Binder variants against a DUF6285 domain-containing protein

The target is a DUF6285 domain-containing protein from the Terrabacteria group.

Target sequence: MDRPTLDEILEAVGEFLEREVLPGIQDPRLRFQTLVALNALAIARREVALGPALREEDHRELRDLLGMAGDREDLLRALAQRIRDGEAPSGTQAFLKAHVRRKLLLASPRYLERYP

Starting minibinder sequence: SKKAKKVFDKLFEKYPDDERIIDFIQLYYFYRSGDADAVKDSLLAIRPLFSLEDYKEILNLLLDLFKEEGSDFLTKEDVEEFLNGKFFF

Here is the predicted structure of the unmutated complex.
């Protein structure tokens, strides 16, 4: 699918909501929910742009941490099971902090700008 | 700590999706390590994965746990900010 791209589709929906729908909403509850939906679209656009690279960083670090073969989800599951069993490897805290930071780059990058 | 494990096990059962289980185990890890900032960072990072209603239930369950164990990791003010705060706009 060369056009429209996923990013262009998400942009079109977001622009419609922001420019054509939001100004006509008087109910504060509905207005707030519309802002939440616009933020969800912004998150999705960052997923499209940044997601693959961030997941590859996760994958590389997980392979180093666990010394195991497998895709990213398998390695995350293996780490999760070791944590649950009280057998987290050395380096788990550093990985998890980086992992959370990568999630925040998608979910709320403004938060990270204030607290690097 | 046995109560914390039971609460997190209930979350694992309620949200069995691989991504959500991993997020709760990560949260459990930081809670046990006593890292309040990492706990709050983790809760904010998972916010997009849940409906507002489900996320509110998760926060309230954790708030009750933290208060019962004498932990100040999550306040009512934090809950309000995570539900309605500027980080979503």
């Amino acid at each position: 699918m060369d056009r429209p791209t996923l990013d262009e589709i998400l942009e079109a929906v977001g622009e419609f909501l922001e420019r054509e729908v939001l100004p006509g909403i008087q109910d504060p509850r509905l207005r707030f929910q519309t802002l939440v939906a616009l933020n969800a679209l912004a998150i999705a656009r960052r997923e499209v742009a940044l997601g693959p690279a961030l997941r590859e960083e996760d994958h590389r670090e997980l392979r180093d941490l666990l010394g195991m073969a497998g895709d990213r989800e398998d390695l995350l599951r293996a780490l999760a099971q070791r944590i649950r069993d009280g057998e987290a490897p050395s380096g788990t805290q550093a990985f998890l902090k980086a992992h959370v930071r990568r999630k925040l780059l998608l979910a709320s990058p403004r938060y990270l700008e204030r607290y690097p | 700590s046995k109560k914390a494990k039971k609460v997190f096990d209930k979350l694992f059962e309620k949200y069995p999706d691989d991504e959500r289980i991993i997020d709760f185990i990560q949260l459990y890890y930081f809670y046990r390590s006593g890292d309040a900032d990492a706990v709050k960072d983790s809760l904010l990072a998972i916010r997009p994965l849940f409906s507002l209603e489900d996320y509110k239930e998760i926060l309230n369950l954790l708030l009750d746990l933290f208060k019962e164990e004498g932990s100040d990791f999550l306040t009512k003010e934090d809950v309000e900010e995570f539900l309605n705060g500027k980080f979503f706009f």

All structures and binding outcomes here are computed predictions, not laboratory measurements.

1. Problem: With the starting binder as the parent sequence, what does I22L/L44V do?

Solution: It is predicted to strengthen binding greatly, and the mutant becomes the parent sequence. In helix 2, L22 retains target L76 and also reaches target H99. In helix 3, the shorter V44 still meets target L104 and Y111, though binder D41 loses L104. Leucine's different branching may fit better, but neither substitution is tested alone.

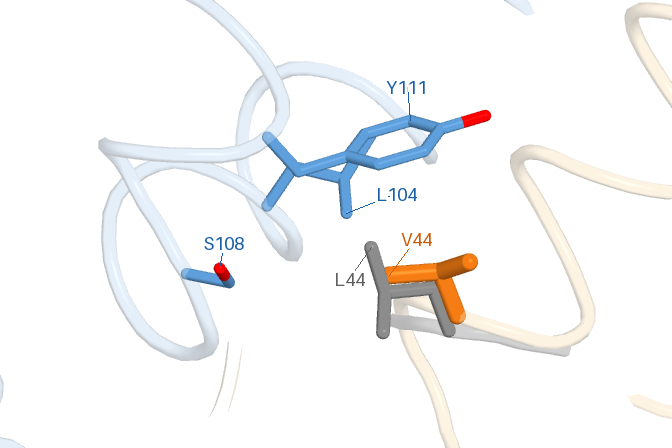
L44V beside target L104, S108 and Y111, with the old side chain gray, the new one orange and target residues blue. The close-ups each come from a single predicted structure, whose polar contacts are dashed; the discussion ignores those that don't recur across predictions.

2. Problem: How does L22M compare with the parent sequence?

Solution: The two are level by the score, and L22 stays. Methionine keeps target L76 and exchanges target H99 for L79 and A80, suggesting that this largely nonpolar patch accommodates either side chain.

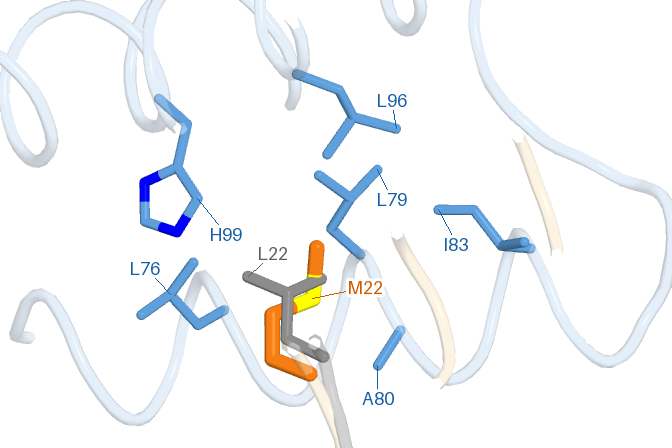
L22M among target L76, L79, A80 and H99.

3. Problem: What follows from F89V, at the binder's C-terminus?

Solution: Predicted binding hardly changes, so F89 remains. The smaller valine holds target F32 and L35 but gives up V36, while binder L22 gains target A80. The aromatic ring appears dispensable.

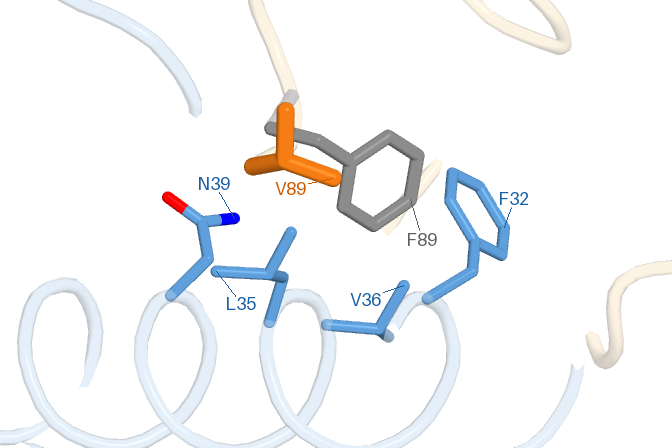
F89V near target F32, L35, V36 and N39.

4. Problem: How does F89W fare at the same position?

Solution: The calculation shows no preference, and the parent sequence stands. Tryptophan lies against target F32 and V36 and trades target L35 for N39. Its larger ring seems merely to shift the contact.

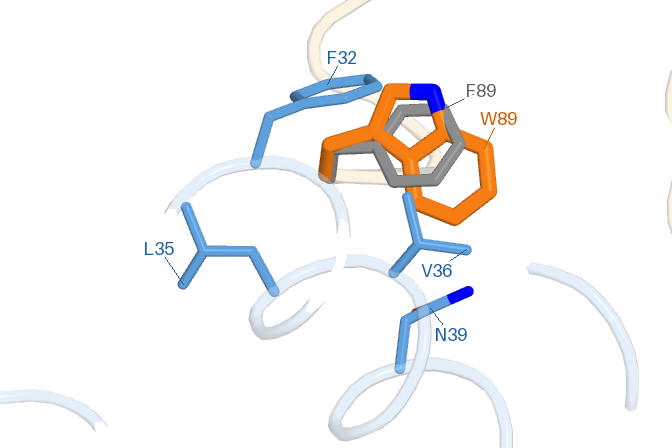
F89W near target F32, L35, V36 and N39.

5. Problem: What is the effect of P48I in helix 3?

Solution: It is neutral in silico and is not kept. Proline contacts target I43 and A107, whereas isoleucine meets only I43. Both offer a nonpolar surface, which may be enough here.

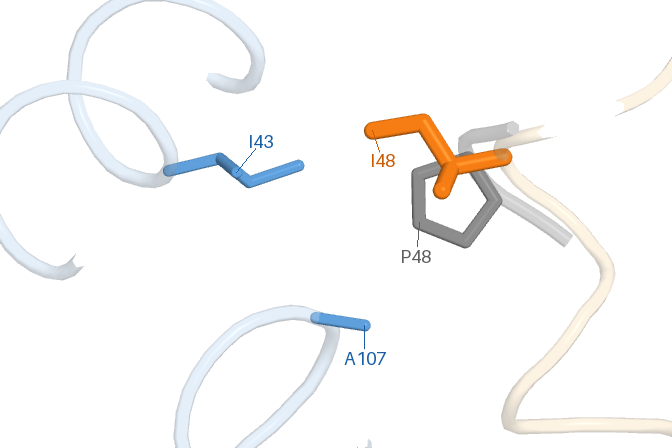
P48I with target I43 and A107.

6. Problem: What happens with F87Q/F88N in the binder's tail?

Solution: The mutant ties with the parent sequence, which is retained. Q87 preserves the backbone hydrogen bond to target S108 and contact with target Y111, but loses target R114. N88 exchanges contact with S108 for a backbone hydrogen bond to target N39, and binder L22 gains target A80. Backbone bonds need no aromatic ring, which may explain the tolerance.

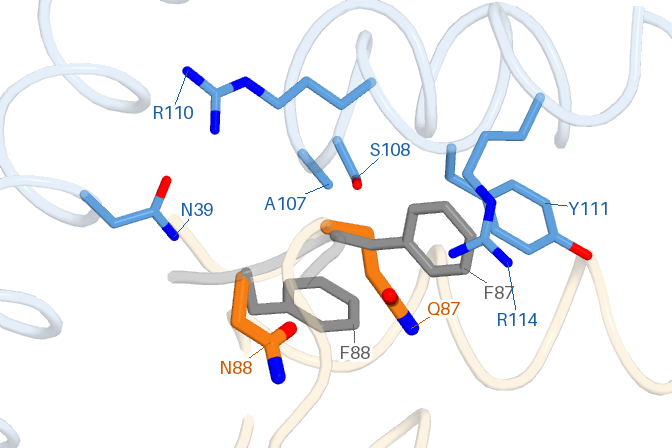
F87Q/F88N among target N39, S108, Y111 and R114.

7. Problem: How does the calculation treat F30Y/F89M?

Solution: The mutant is disfavored and is dropped. In helix 2, Y30 keeps target L96 and K97, hydrogen bonds to their backbone and reaches target V100. M89 retains target F32 and L35 but loses V36. Since F89V loses V36 harmlessly, the cost may lie in partly burying the tyrosine hydroxyl, though the pair cannot establish this.

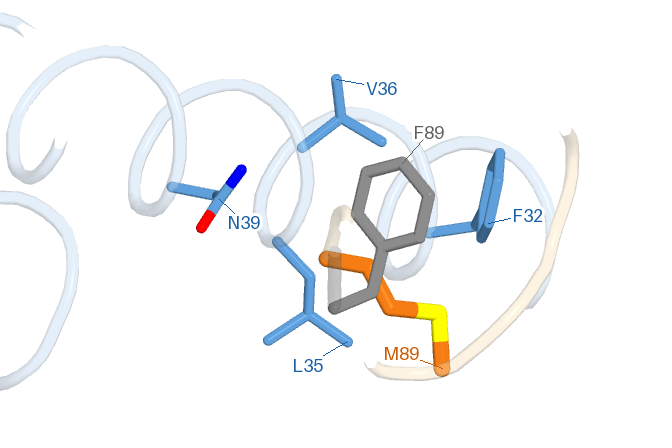
F89M near target F32, L35, V36 and N39.

8. Problem: What does D18P/I25A do in helix 2?

Solution: The modelled interface improves, and both substitutions are carried forward. P18 replaces a salt bridge to target R77 with packing against target E73 and R77. A25 keeps target A80 and I83 but loses R84. Binder E19 gains target L76, and binder L22 gains target L79 and A80. The helix may settle more snugly, although neither substitution can be credited alone.

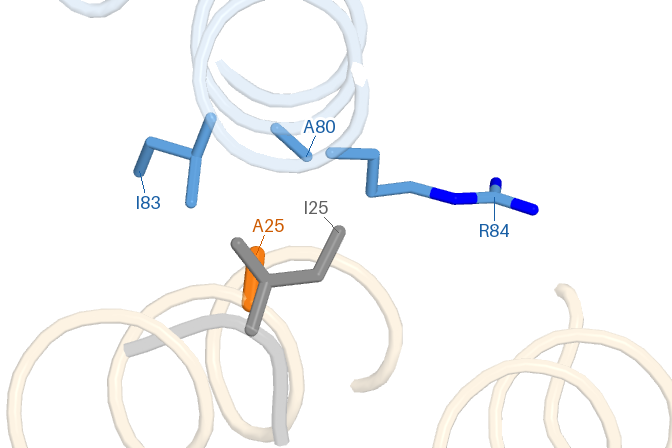
I25A facing target A80, I83 and R84.

9. Problem: Where does P18L/K86R stand against this parent sequence?

Solution: It underperforms in silico and is discarded. L18 adds target L76 to E73 and R77, while binder E19 loses L76 and its salt bridge to target R72. In the tail, R86 gives up a backbone hydrogen bond to target R110 and sits near the positive target R114. Repulsion or the loss of proline's rigidity may outweigh the gains, which include a salt bridge from binder E81 to R114.

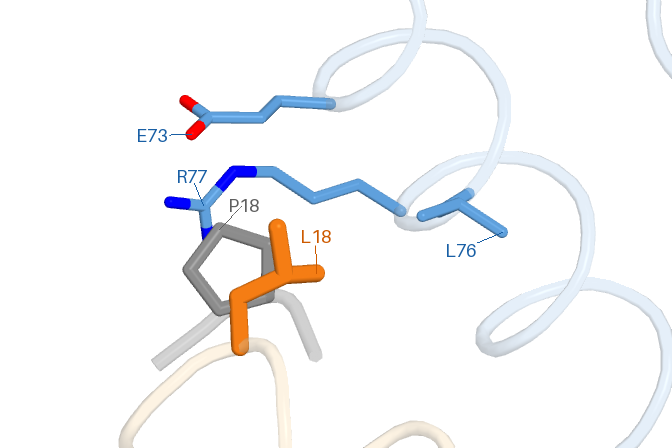
P18L beside target E73, L76 and R77.

10. Problem: What comes of A25G/Q26E in helix 2?

Solution: Predicted binding is about the same, so neither substitution is kept. Glycine loses target A80 and only grazes target I83. E26 retains target L96 and V100, adding a hydrogen bond to target H99 and a salt bridge to target K103. Polar gains may offset lost packing.

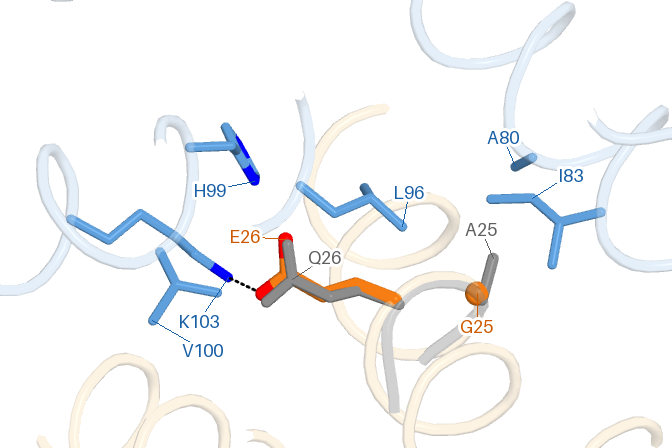
A25G/Q26E with target A80, I83, H99 and K103.

11. Problem: How does D78F/N84S in helix 5 perform?

Solution: It matches the parent sequence in silico and is set aside. Before and after, position 78 has no lasting target contact and position 84 only brushes target F32, consistent with a peripheral role. Binder K86 loses its backbone hydrogen bond to target R110 without evident cost.

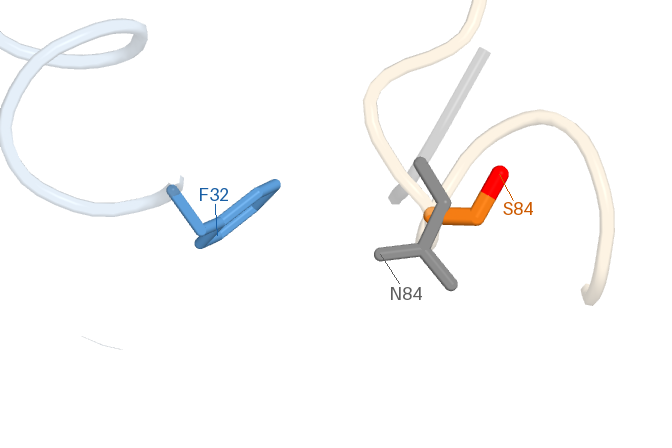
N84S near target F32.

12. Problem: What does V44Y do in helix 3?

Solution: The calculation rates it about equal, and V44 stays. Tyrosine keeps target L104 and Y111 and adds S108, while binder F89 gains contact with target L35 and a backbone hydrogen bond to target R110. The contacts do not explain why these additions bring no advantage.

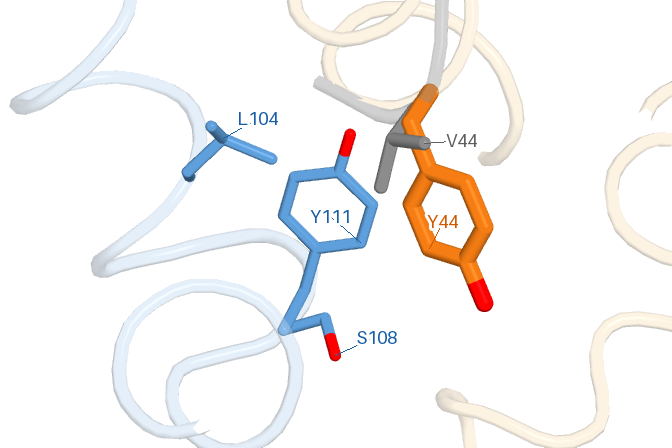
V44Y against target L104, S108 and Y111.

13. Problem: What is the result of F12Y/F88V?

Solution: The modelled interface is no better or worse, leaving the parent sequence in place. In helix 1, either ring at position 12 rests against target R84. V88 loses target S108 but keeps the backbone hydrogen bond to target N39, which apparently needs no large side chain.

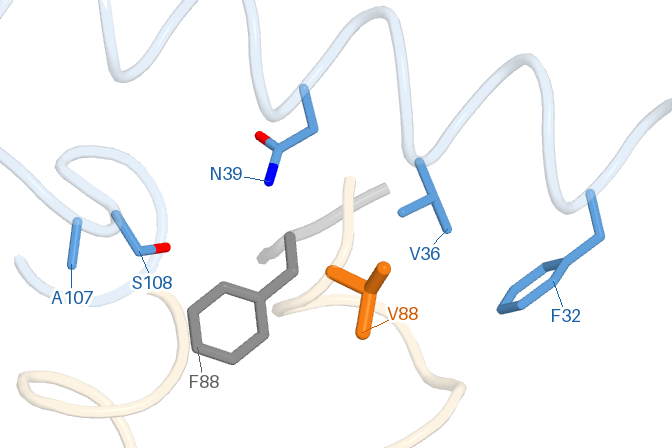
F88V among target F32, V36, N39 and S108.

14. Problem: How does L49F in helix 3 compare?

Solution: It is equivalent by the score and is not adopted. Both side chains only skim target K103, so the ring seems to add little. Elsewhere, binder E19 gains a salt bridge to K103 and binder F88 loses target S108.

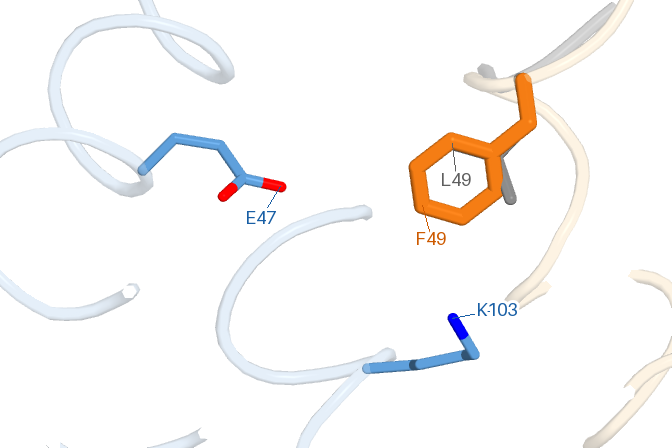
L49F near target E47 and K103.

15. Problem: What follows from D23A in helix 2?

Solution: The mutant is superior by the score and becomes the parent sequence. Alanine gives up the salt bridge to target K103 and has no stable target contact. However, binder E19 now pairs with K103, and the positive binder R20 is no longer close to that lysine. Binder L52 gains target V36 and binder F88 gains target F32, though E19 loses target L76 and F88 loses its backbone bond to target N39. The benefit is probably indirect, perhaps through better arranged charges.

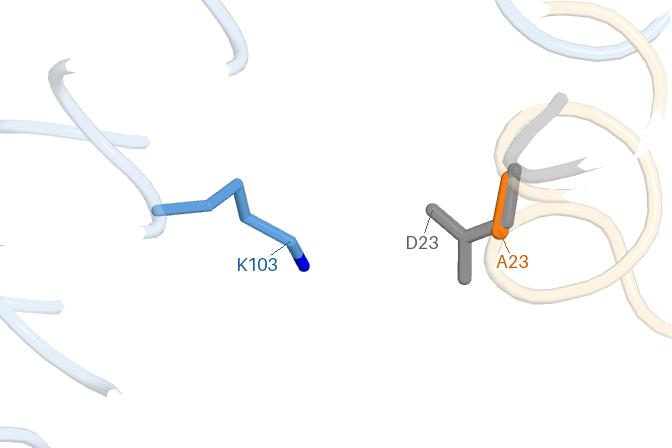
D23A beside target K103.

16. Problem: What effect does F12L/F87V have?

Solution: Predicted binding holds steady, and the parent sequence is unchanged. L12 still meets target R84. V87 keeps target Y111 and the backbone hydrogen bond to target S108 but loses target R114, while binder F88 leaves target F32, L35 and V36 for S108. Neither replaced ring seems essential.

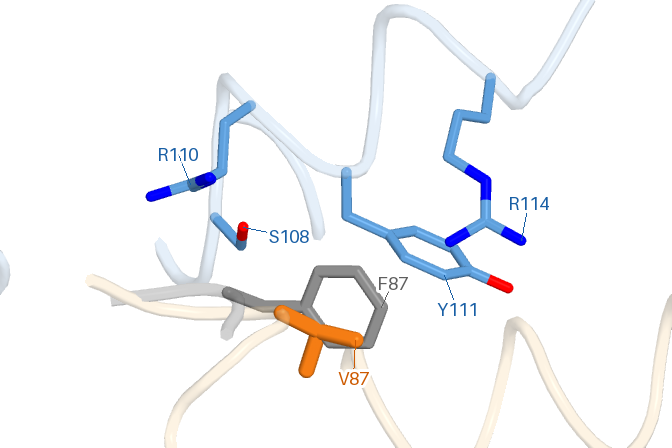
F87V with target S108, R110, Y111 and R114.

17. Problem: How does F89L fare?

Solution: It is neither favored nor disfavored by the calculation, so F89 stays. Leucine loses target L35 and L38 but keeps both packing and a backbone hydrogen bond with target N39. Binder F87 gains target Y115, suggesting an adaptable tail.

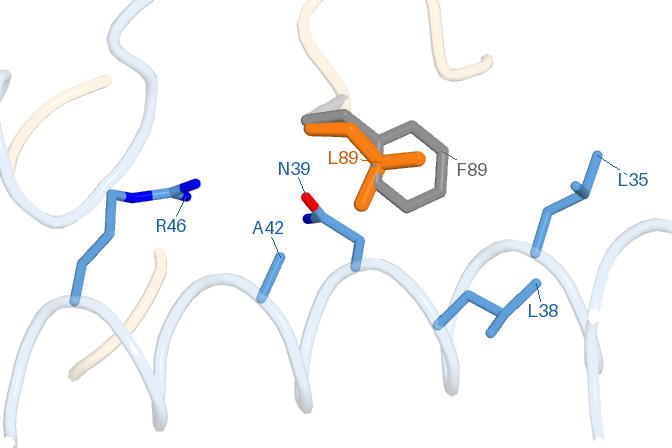
F89L near target L35, L38 and N39.

18. Problem: What happens with Y28F/F89E?

Solution: The mutant performs comparably in silico and is not kept. In helix 2, either ring at position 28 scarcely reaches target I83. E89 loses packing with target L35, L38 and N39 but makes backbone hydrogen bonds with target N39, S108 and R110, and binder F87 gains target Y115. Polar contacts may compensate for nonpolar ones.

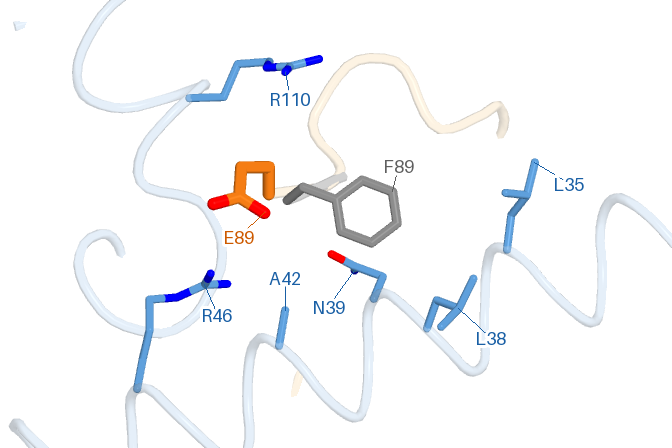
F89E among target L35, L38, N39 and R110.

19. Problem: What does K40F/L49K do in helix 3?

Solution: Little change in binding is predicted, and the parent sequence remains. F40 rests against target Y111, which lysine only grazed, while K49 brings a positive charge near target K103. Binder A45 loses K103, binder L52 loses target V36, and the tail contacts shift. Gains and losses may cancel.

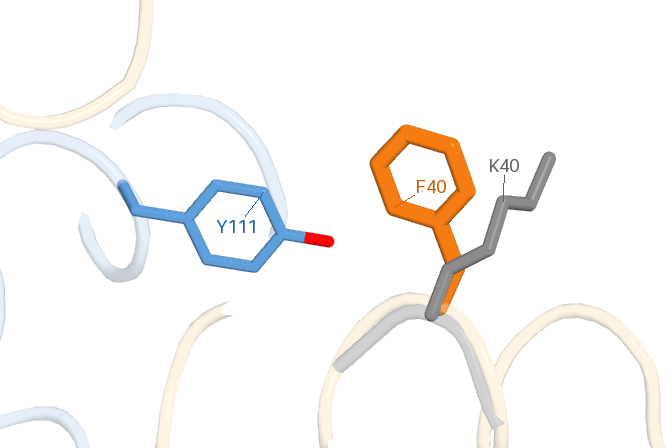
K40F beside target Y111.

The best design overall carries D18P/I22L/D23A/I25A/L44V. It is predicted to bind far more strongly than the starting binder, and its interface is modelled with confidence.

Final sequence: SKKAKKVFDKLFEKYPDPERILAFAQLYYFYRSGDADAVKDSLVAIRPLFSLEDYKEILNLLLDLFKEEGSDFLTKEDVEEFLNGKFFF

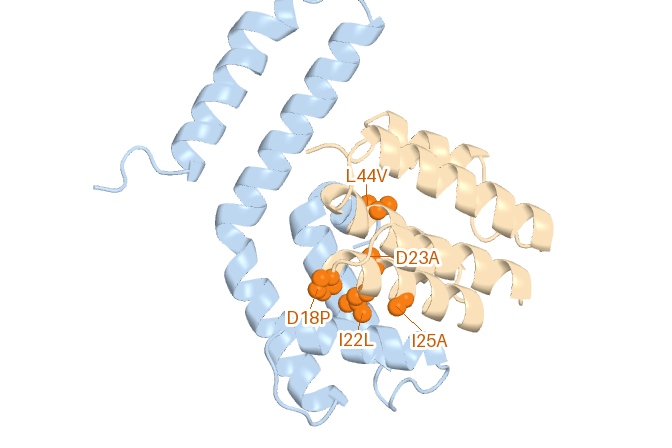
The final complex, with the target pale blue, the binder pale orange and side chains that differ from the start shown as orange spheres.

The predictions favor a binder whose helix 2 lays compact nonpolar side chains along the target: P18 against target E73, L76 and R77, leucine or methionine at position 22 against target L76, L79 and A80, and A25 against target A80 and I83. Binder Q26, Y29 and F30 extend this face around target L96. In helix 3, V44, A45 and P48 cover target L104, Y111, A107 and I43, with room for tyrosine at position 44 or isoleucine at 48.

Around this core, binder D9 pairs with target R84, binder E19 with target R72 and K103, and binder D35 with target K97. At position 23, however, alanine is favored over a salt-bridging aspartate. The tail at positions 87 to 89 forms backbone hydrogen bonds with target S108 and N39 and accepts varied side chains. The combinations to avoid, according to the calculation, are F30Y/F89M, which puts a hydroxyl against the target's L96 region, and P18L/K86R, which removes the proline and places arginine near target R114.